The target is a bacterial transposase IS200-like domain-containing protein.

Target sequence: MSQSLSKLYTHIVFHTKNNQDLIKADVENELYAYLGGILKLNNCVPIKINGVEDHVHILCIMSKNIALADLLEELKRNSSRWIKTKGVNYKTFVWQGGYGGFSVSESIVKIVKRYIENQKEHHKTETFKEEYIRFLKEYDIDYDENYLWT

Starting minibinder sequence: DEEEEDKKFEKLTKAAEKVAAKHPKKVKLVLLKVKKKNGKLMLHGFVLIPDEDSDDKNAWKFVESFKLEAPFKDVSAEKIAKLAKKAVDAQ

The predicted pose of the binder on its target:
């Protein structure tokens, strides 16, 4: 019997359709808990989940047995279905298609966790779009500004 | 259908929340309604406590999940309350 070992820290970011402020205070902590539960059901380890009204950040350890795209489909589909049950104001809730996924080394995982914990403070002076472009540049990811927000 | 399903899920969620609210320590219960690839609708549950290592005093961390992995149609509010109480009392 062989042992296969992996520790794939991943920073996941996705946002509401058209960056609308759809995630309100009355549901946000339940939403983060719901996303964490979906991660655990898919054999991922949630480390930190936080956000503001238009997007969420997830730091997790990914299972070696799930593709990132499949995990994002589970996260978005199930959380969207759930949040629509939270009241009339949420019946039209929609995530934007697409996501950001960024690898995180063991040496900086605590820094990324702190960054995610401080999302409310960070976004007092920085929009999601500014934040996301900064991450894309830091990771040397090519993007087309004409399609990034659609 | 889906409207009756949502009403039942709300009822089950409220039953779990009521148990957590009565617990002497600060705890949260989260229920998940998950559709598996085979079309089977399942219910799962998790317990959270405050994350004392976080600068955010409202932060939560997962401590335990209760073992409820049953067809959604087979679960009652009484069963949820019983399992939820067992899970939070283990904290």

All structures and binding outcomes described here are computed predictions, not measurements.

## Mutant 1: Leu32Lys + Phe46Gln + Phe62Tyr

The starting design is the first reference, and this mutant alters three of its β-strands. Binder Leu32, on the first, rests against target Tyr34, Gly37 and Leu41; Phe46, on the second, covers target Gly37, Lys40 and Leu41; and Phe62, on the third, meets target Gly36, Gly37 and Lys40.

Predicted affinity falls, and the mutant cannot be placed reliably on the target. Adding charge and polarity to a largely nonpolar contact is a likely cause, though the three effects cannot be separated.

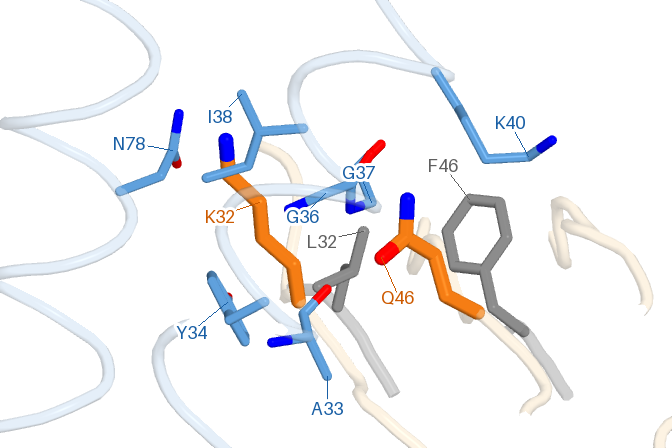
Leu32Lys and Phe46Gln overlaid on the reference pose, with old side chains in gray, new ones in orange and target residues, including Tyr34, Gly37 and Lys40, in blue. Dashes in these pictures mark polar contacts in a single prediction; the description keeps to bonds found in a majority of the models.

## Mutant 2: Phe62Asn

Binder Phe62, which lies over target Gly36, Gly37 and Lys40, now changes alone. The mutation is expected to hurt, and again no dependable binding mode emerges. Glycines leave a flat patch on a helix, which an aromatic ring probably covers better than a short, polar amide.

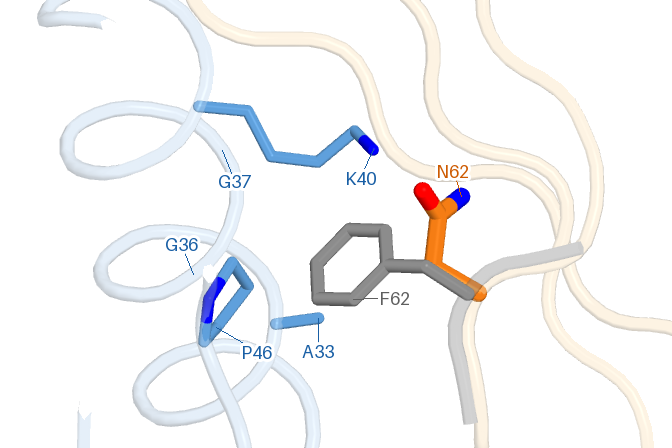
Phe62Asn superimposed on the reference pose beside target Gly36, Gly37 and Lys40.

## Mutant 3: Val30Ala

Val30, on the binder's first strand, sits against target Tyr34. With alanine there, predicted affinity rises, and the mutant becomes the reference.

Ala30 still touches the tyrosine, and contacts appear elsewhere: binder Phe9, Phe46 and Trp60 reach target Thr85, Tyr34 and Asn29, respectively. Their spread suggests that removing the β-branched valine lets the whole binder settle differently.

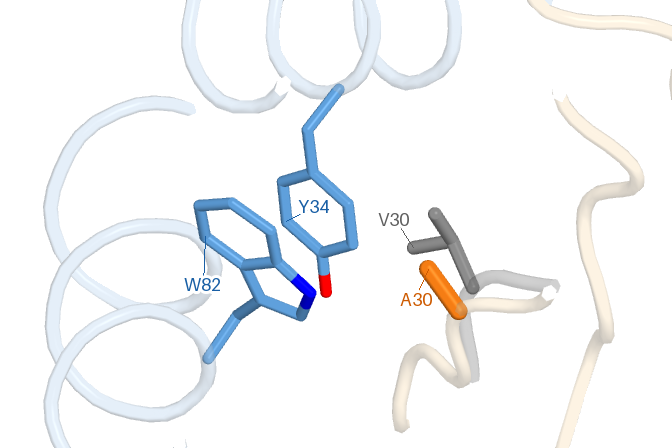
Val30Ala near target Tyr34 and Trp82, with the previous binder overlaid on the new pose.

## Mutant 4: Leu32Ala

In the new reference, binder Leu32 contacts target Leu41 and Asn78. The alanine mutant comes out ahead in the prediction, so Leu32Ala is carried forward with Val30Ala.

Ala32 retains only the contact with target Asn78, but binder Lys35 gains a backbone hydrogen bond to target Glu74. A smaller side chain may allow the first strand's main chain to approach the target more closely.

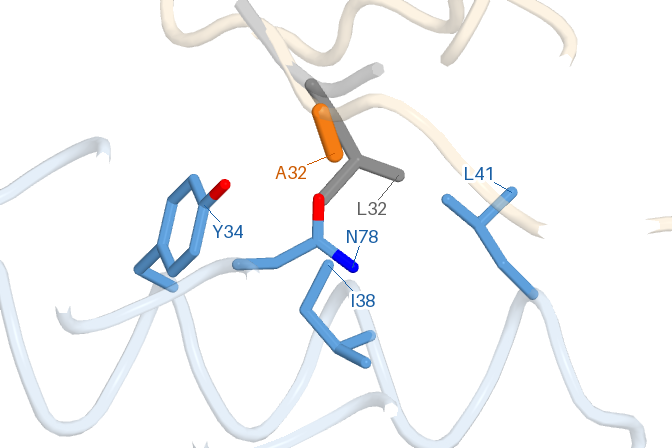
Leu32Ala among target Tyr34, Ile38, Leu41 and Asn78.

## Mutant 5: Glu10Asp

Glu10, on the binder's first helix, leans on target Thr85 and forms a salt bridge with target Lys91. Shortening it is predicted to impair binding.

Asp10 only grazes those partners, and binder Lys33 no longer lies against target Arg81. Since the charge is unchanged, glutamate's extra methylene seems to supply necessary reach.

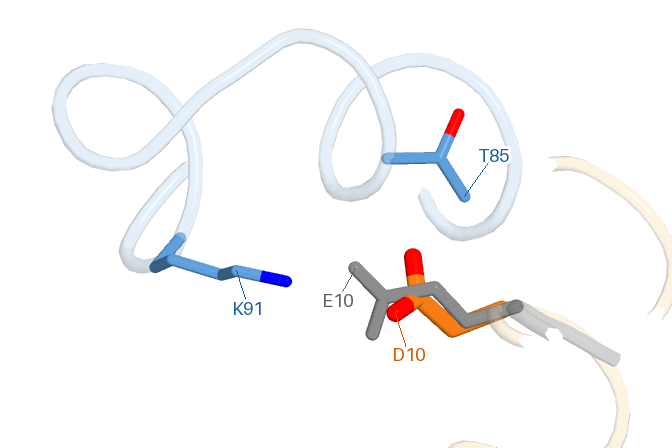
Glu10Asp opposite target Thr85 and Lys91.

## Mutant 6: Lys35Asp + Ala59Asp + Trp60Tyr

Binder Lys35 makes its backbone hydrogen bond to target Glu74 while sitting near the like charge of target Arg77. The binder's loop residue Ala59 brushes target Asn29, and its neighbour Trp60 rests on target Asn29 and Glu30. With all three mutated, predicted affinity falls sharply.

Asp35 pairs with target Arg77, but the backbone bond is gone. Asp59 finds no lasting partner, Tyr60 scarcely reaches target Ala33, and binder Asn58 loses its backbone hydrogen bond to target Asn29. These losses plausibly outweigh the new salt bridge, although no single mutation can be blamed.

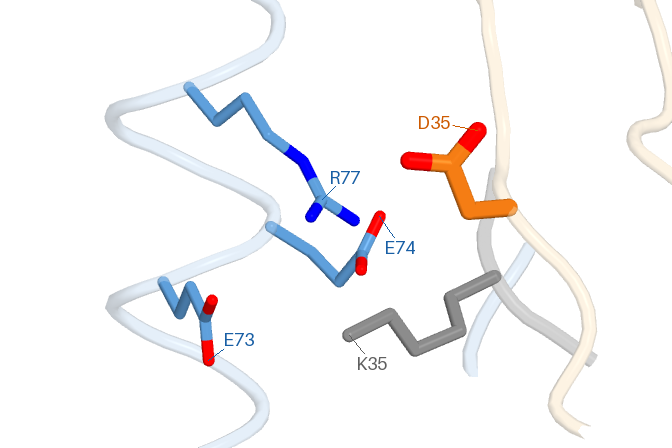
Lys35Asp with target Glu73, Glu74 and Arg77.

## Mutant 7: Glu17Ser

Glu17, on the binder's first helix, forms a salt bridge with target Lys86 in the reference. Serine is expected to hurt considerably.

Ser17 makes no stable contact, and the backbone bond from binder Lys35 to target Glu74 also disappears. The charge pair may therefore help to position the binder beyond its immediate surroundings.

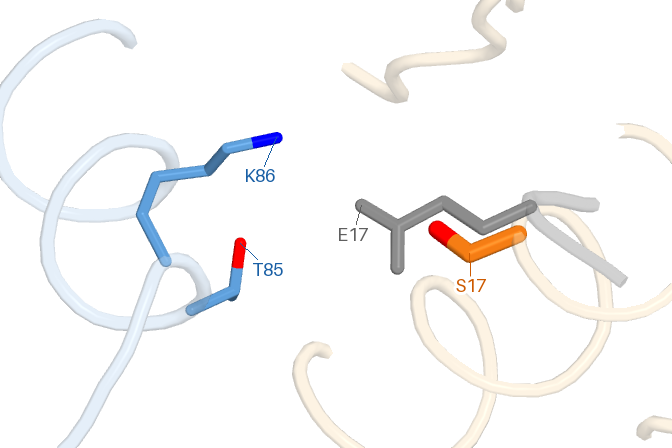
Glu17Ser beside target Thr85 and Lys86.

## Mutant 8: Val34Pro

Val34, on the binder's first strand, makes only glancing contact with target Leu41, Asn42, Glu74 and Asn78. The proline mutant comes out far behind in the prediction, with no well-defined placement on the target.

The explanation probably lies in the backbone. Proline lacks an amide hydrogen and restricts main-chain geometry, so it could distort a strand that hydrogen-bonds directly to the target.

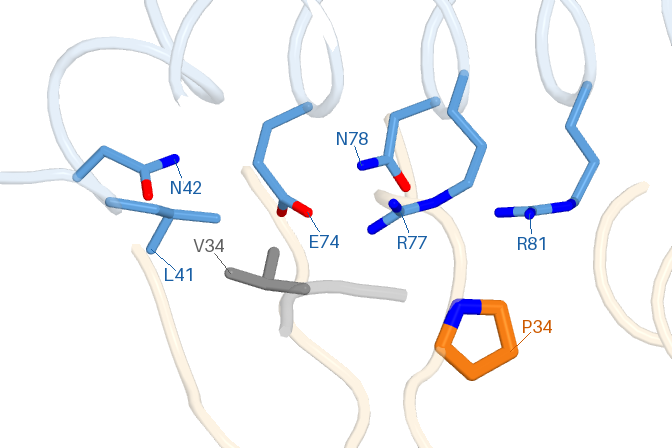
Val34Pro overlaid on the reference pose near target Leu41, Asn42, Glu74 and Asn78.

## Mutant 9: Glu17Arg

This mutation reverses the charge of binder Glu17, the partner of target Lys86. It is predicted to impair binding.

Arg17 lies against target Thr85 and hydrogen-bonds to it, including its backbone, but both Arg17 and binder Lys28 now sit near the positive target Lys86. As with serine, losing the salt bridge appears costly, though here the new bonds may partly compensate.

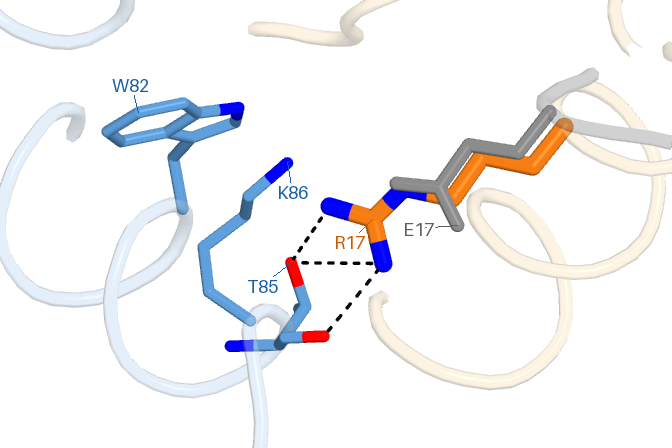
Glu17Arg with target Trp82, Thr85 and Lys86.

## Mutant 10: Leu41Glu + Asp55Glu + Glu64Asp

The binder's own Leu41, on its second strand, just reaches target Arg77. Binder Asp55, in a loop, and Glu64, on the third strand, have no persistent target contact. Together the mutations are predicted to improve binding, and all three enter the reference.

Glu41 forms a salt bridge with target Arg77, and binder Ala32 gains contact with target Tyr34. Glu55 and Asp64 remain unengaged, making the new charge pair the likeliest explanation, although it is not tested alone.

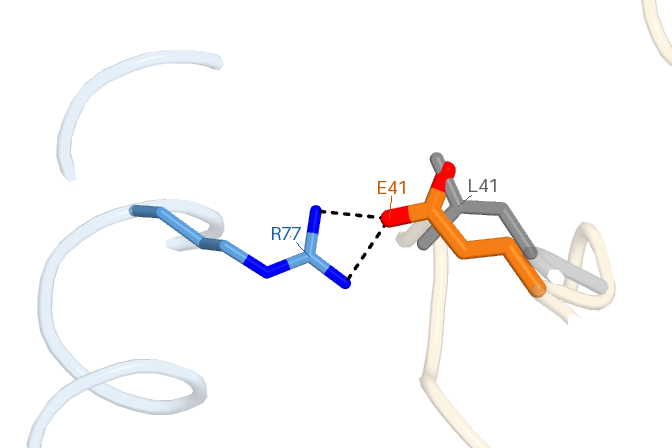
Leu41Glu facing target Arg77.

## Mutant 11: Lys33Pro

Lys33, on the binder's first strand, makes backbone hydrogen bonds to target Arg77 and Asn78 and lies along target Arg81. With proline, predicted affinity falls.

The backbone bonds survive, but the contact with Arg81 does not. Binder Glu5 and Phe9 gain target Arg81 and Trp82, respectively, while binder Ala30, Ala32 and Phe46 lose target Trp82, Tyr34 and Ile38. Proline seems to shift the binder at the expense of its central nonpolar fit.

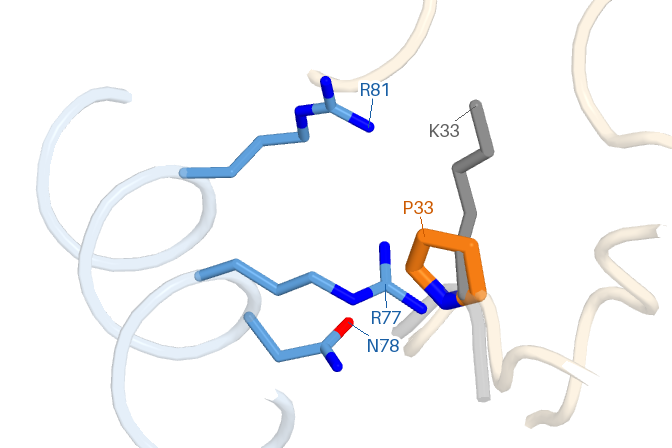
Lys33Pro alongside target Arg77, Asn78 and Arg81.

## Mutant 12: Lys28Gln + Val34Met + Phe46Trp

Binder Lys28, on the first strand, forms a salt bridge with target Glu30. Binder Val34 now rests on target Leu41, and Phe46 spans target Tyr34, Gly37, Ile38 and Leu41. The combination comes out behind in the prediction.

Met34 and Trp46 keep the same partners, whereas Gln28 hardly meets target Glu30. Binder Lys35 and Asp56 gain salt bridges to target Glu73 and Lys48, but Ala30, Ala32 and Asp56 lose target Trp82, Tyr34 and Asn29, respectively. The missing charge at position 28, the added bulk, or both could be responsible.

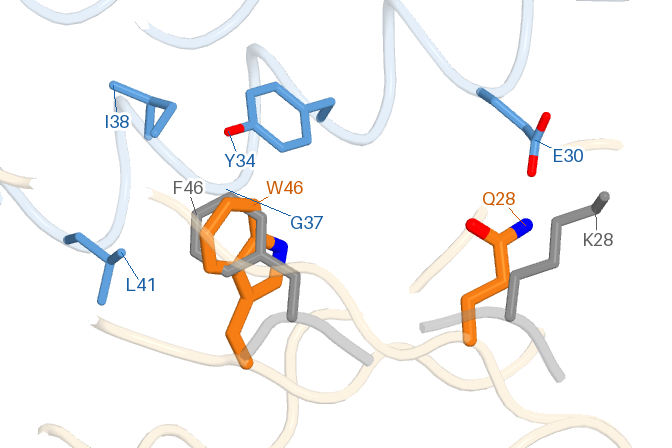
Phe46Trp and Lys28Gln with target Glu30, Tyr34, Gly37, Ile38 and Leu41.

## Mutant 13: Lys35His + Glu41Arg + Ala59Gly

Binder Lys35 has a backbone bond to target Glu74, Glu41 pairs with target Arg77, and Ala59 lightly touches target Asn29. Changing all three is expected to hurt.

His35 keeps the bond and presses against target Glu74, while Gly59 has no stable contact. Arg41 bridges to target Glu73 and Glu74 but lies near the positive Arg77, which loses its backbone bond with binder Lys33. Binder Ala30 and Ala32 also part from target Trp82 and Tyr34, respectively. An acid may suit binder position 41 better, although the accompanying mutations leave this uncertain.

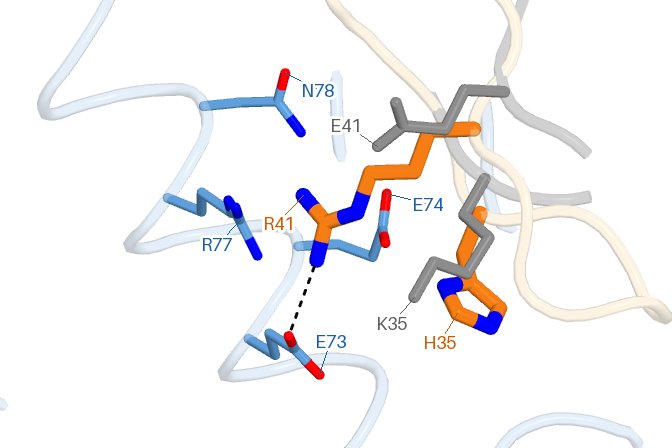
Glu41Arg and Lys35His near target Glu73, Glu74, Arg77 and Asn78.

## Mutant 14: Asp56Asn

Asp56, in a binder loop, hydrogen-bonds to target Asn29. Replacing the acid with its amide leaves predicted affinity about the same, and the reference keeps aspartate. Asn56 bonds to the same partner, suggesting that this contact does not need a charge.

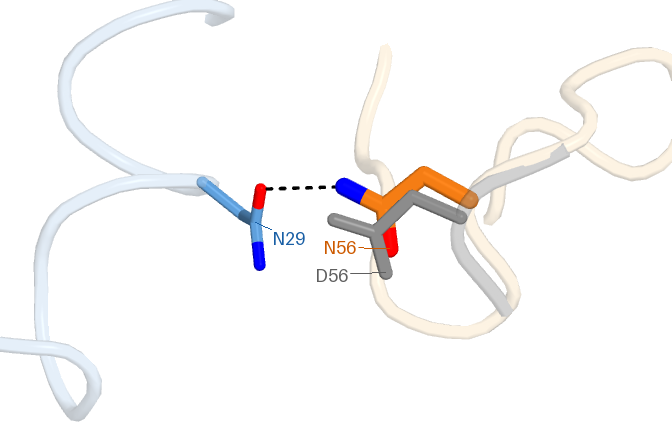
Asp56Asn next to target Asn29.

## Mutant 15: Ala30Leu

Binder Ala30 nestles against target Tyr34 and Trp82. The leucine mutant is roughly level in the prediction and is not adopted.

Leu30 retains only Tyr34, and binder Ala32, Phe46 and Asp56 lose target Tyr34, Ile38 and Asn29, respectively. New contacts, including salt bridges from binder Lys35 and Asp56 to target Glu73 and Lys48, may compensate. Because leucine is tolerated, valine's earlier disadvantage more plausibly reflects its shape than its size.

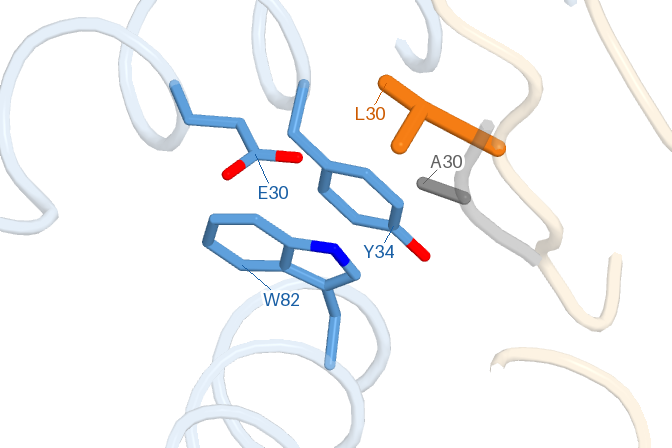
Ala30Leu with target Glu30, Tyr34 and Trp82.

## Mutant 16: Ala30Met + Lys35Ser + Phe46Arg

Binder Ala30 contacts target Tyr34 and Trp82, Lys35 has its backbone bond to target Glu74, and Phe46 covers target Tyr34, Gly37, Ile38 and Leu41. The mutations are predicted to impair binding severely, and no reliable complex is obtained.

Placing arginine's charge against a nonpolar patch is a probable cause. This agrees with the earlier mutant containing Phe46Gln, but neither isolates that position.

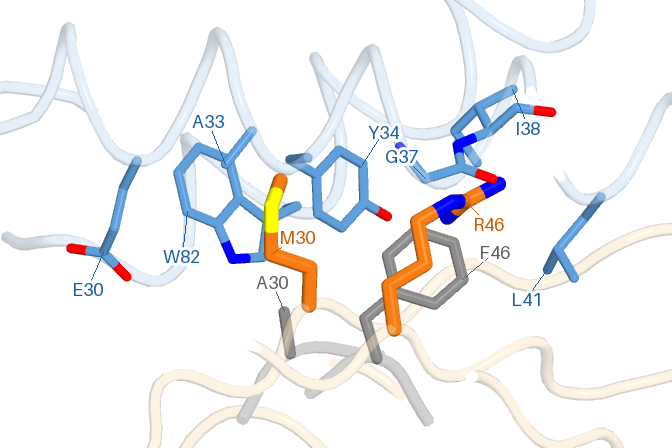
Phe46Arg and Ala30Met superimposed on the reference pose near target Tyr34, Gly37, Ile38, Leu41 and Trp82.

## Mutant 17: Asp6Met + Leu31Ala + Leu48Arg

Asp6, on the binder's first helix, skims target Arg81. Leu31, on its first strand, makes a backbone hydrogen bond to target Tyr34, and Leu48, on its second, sits on target Ala33. Predicted affinity falls steeply, and the binder's placement becomes uncertain.

There are thus no dependable contacts to explain the result. Arginine may fit poorly against the small, nonpolar alanine, or trimming Leu31 may weaken the binder's fold.

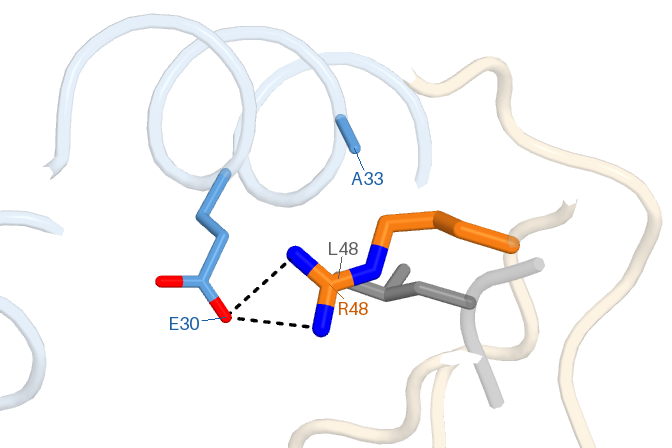
Leu48Arg beside target Glu30 and Ala33.

## The final design and what the predictions favor

The best design overall is mutant 10, which carries Val30Ala + Leu32Ala + Leu41Glu + Asp55Glu + Glu64Asp. It comes out far ahead of the starting design in the prediction, and its interface is modelled with confidence.

Final sequence: DEEEEDKKFEKLTKAAEKVAAKHPKKVKLALAKVKKKNGKEMLHGFVLIPDEDSEDKNAWKFVDSFKLEAPFKDVSAEKIAKLAKKAVDAQ

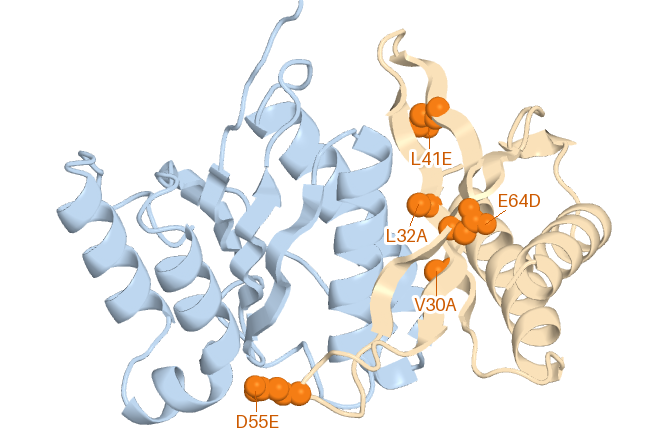
The whole final complex, with the target in pale blue, the binder in pale orange and side chains that differ from the start as orange spheres.

The predictions favor a nonpolar sheet face against the target helix that runs through Ala33, Tyr34, Gly37, Ile38 and Leu41. Binder Phe46 and Phe62 supply the aromatic surface, supported by Val34, His44 and Leu48. Nearby, alanine is preferred to leucine at binder position 32, while position 30 does better with alanine than valine and also accepts leucine. The first strand adds backbone hydrogen bonds from Leu31, Lys33 and Lys35 to target Tyr34, Arg77, Asn78 and Glu74.

Around this centre, the predictions favor complementary charges with enough reach. Glutamates at binder positions 10 and 17 pair with target Lys91 and Lys86, and each is supported by single mutations. Binder Glu41 and Lys28 pair with target Arg77 and Glu30, though their evidence comes only from combined mutations. Target Asn29 is met by binder Asn58, Trp60 and either aspartate or asparagine at position 56.

The changes to avoid, by these predictions, are proline at binder position 33 or 34, a small polar residue in place of Phe62, shortening Glu10, and removing or reversing the charge of Glu17. Polar or charged residues at positions 32, 46 and 48 are also suspect, with less certainty. A new salt bridge does not by itself raise predicted affinity, and appears most useful when the central packing and backbone hydrogen bonds are preserved.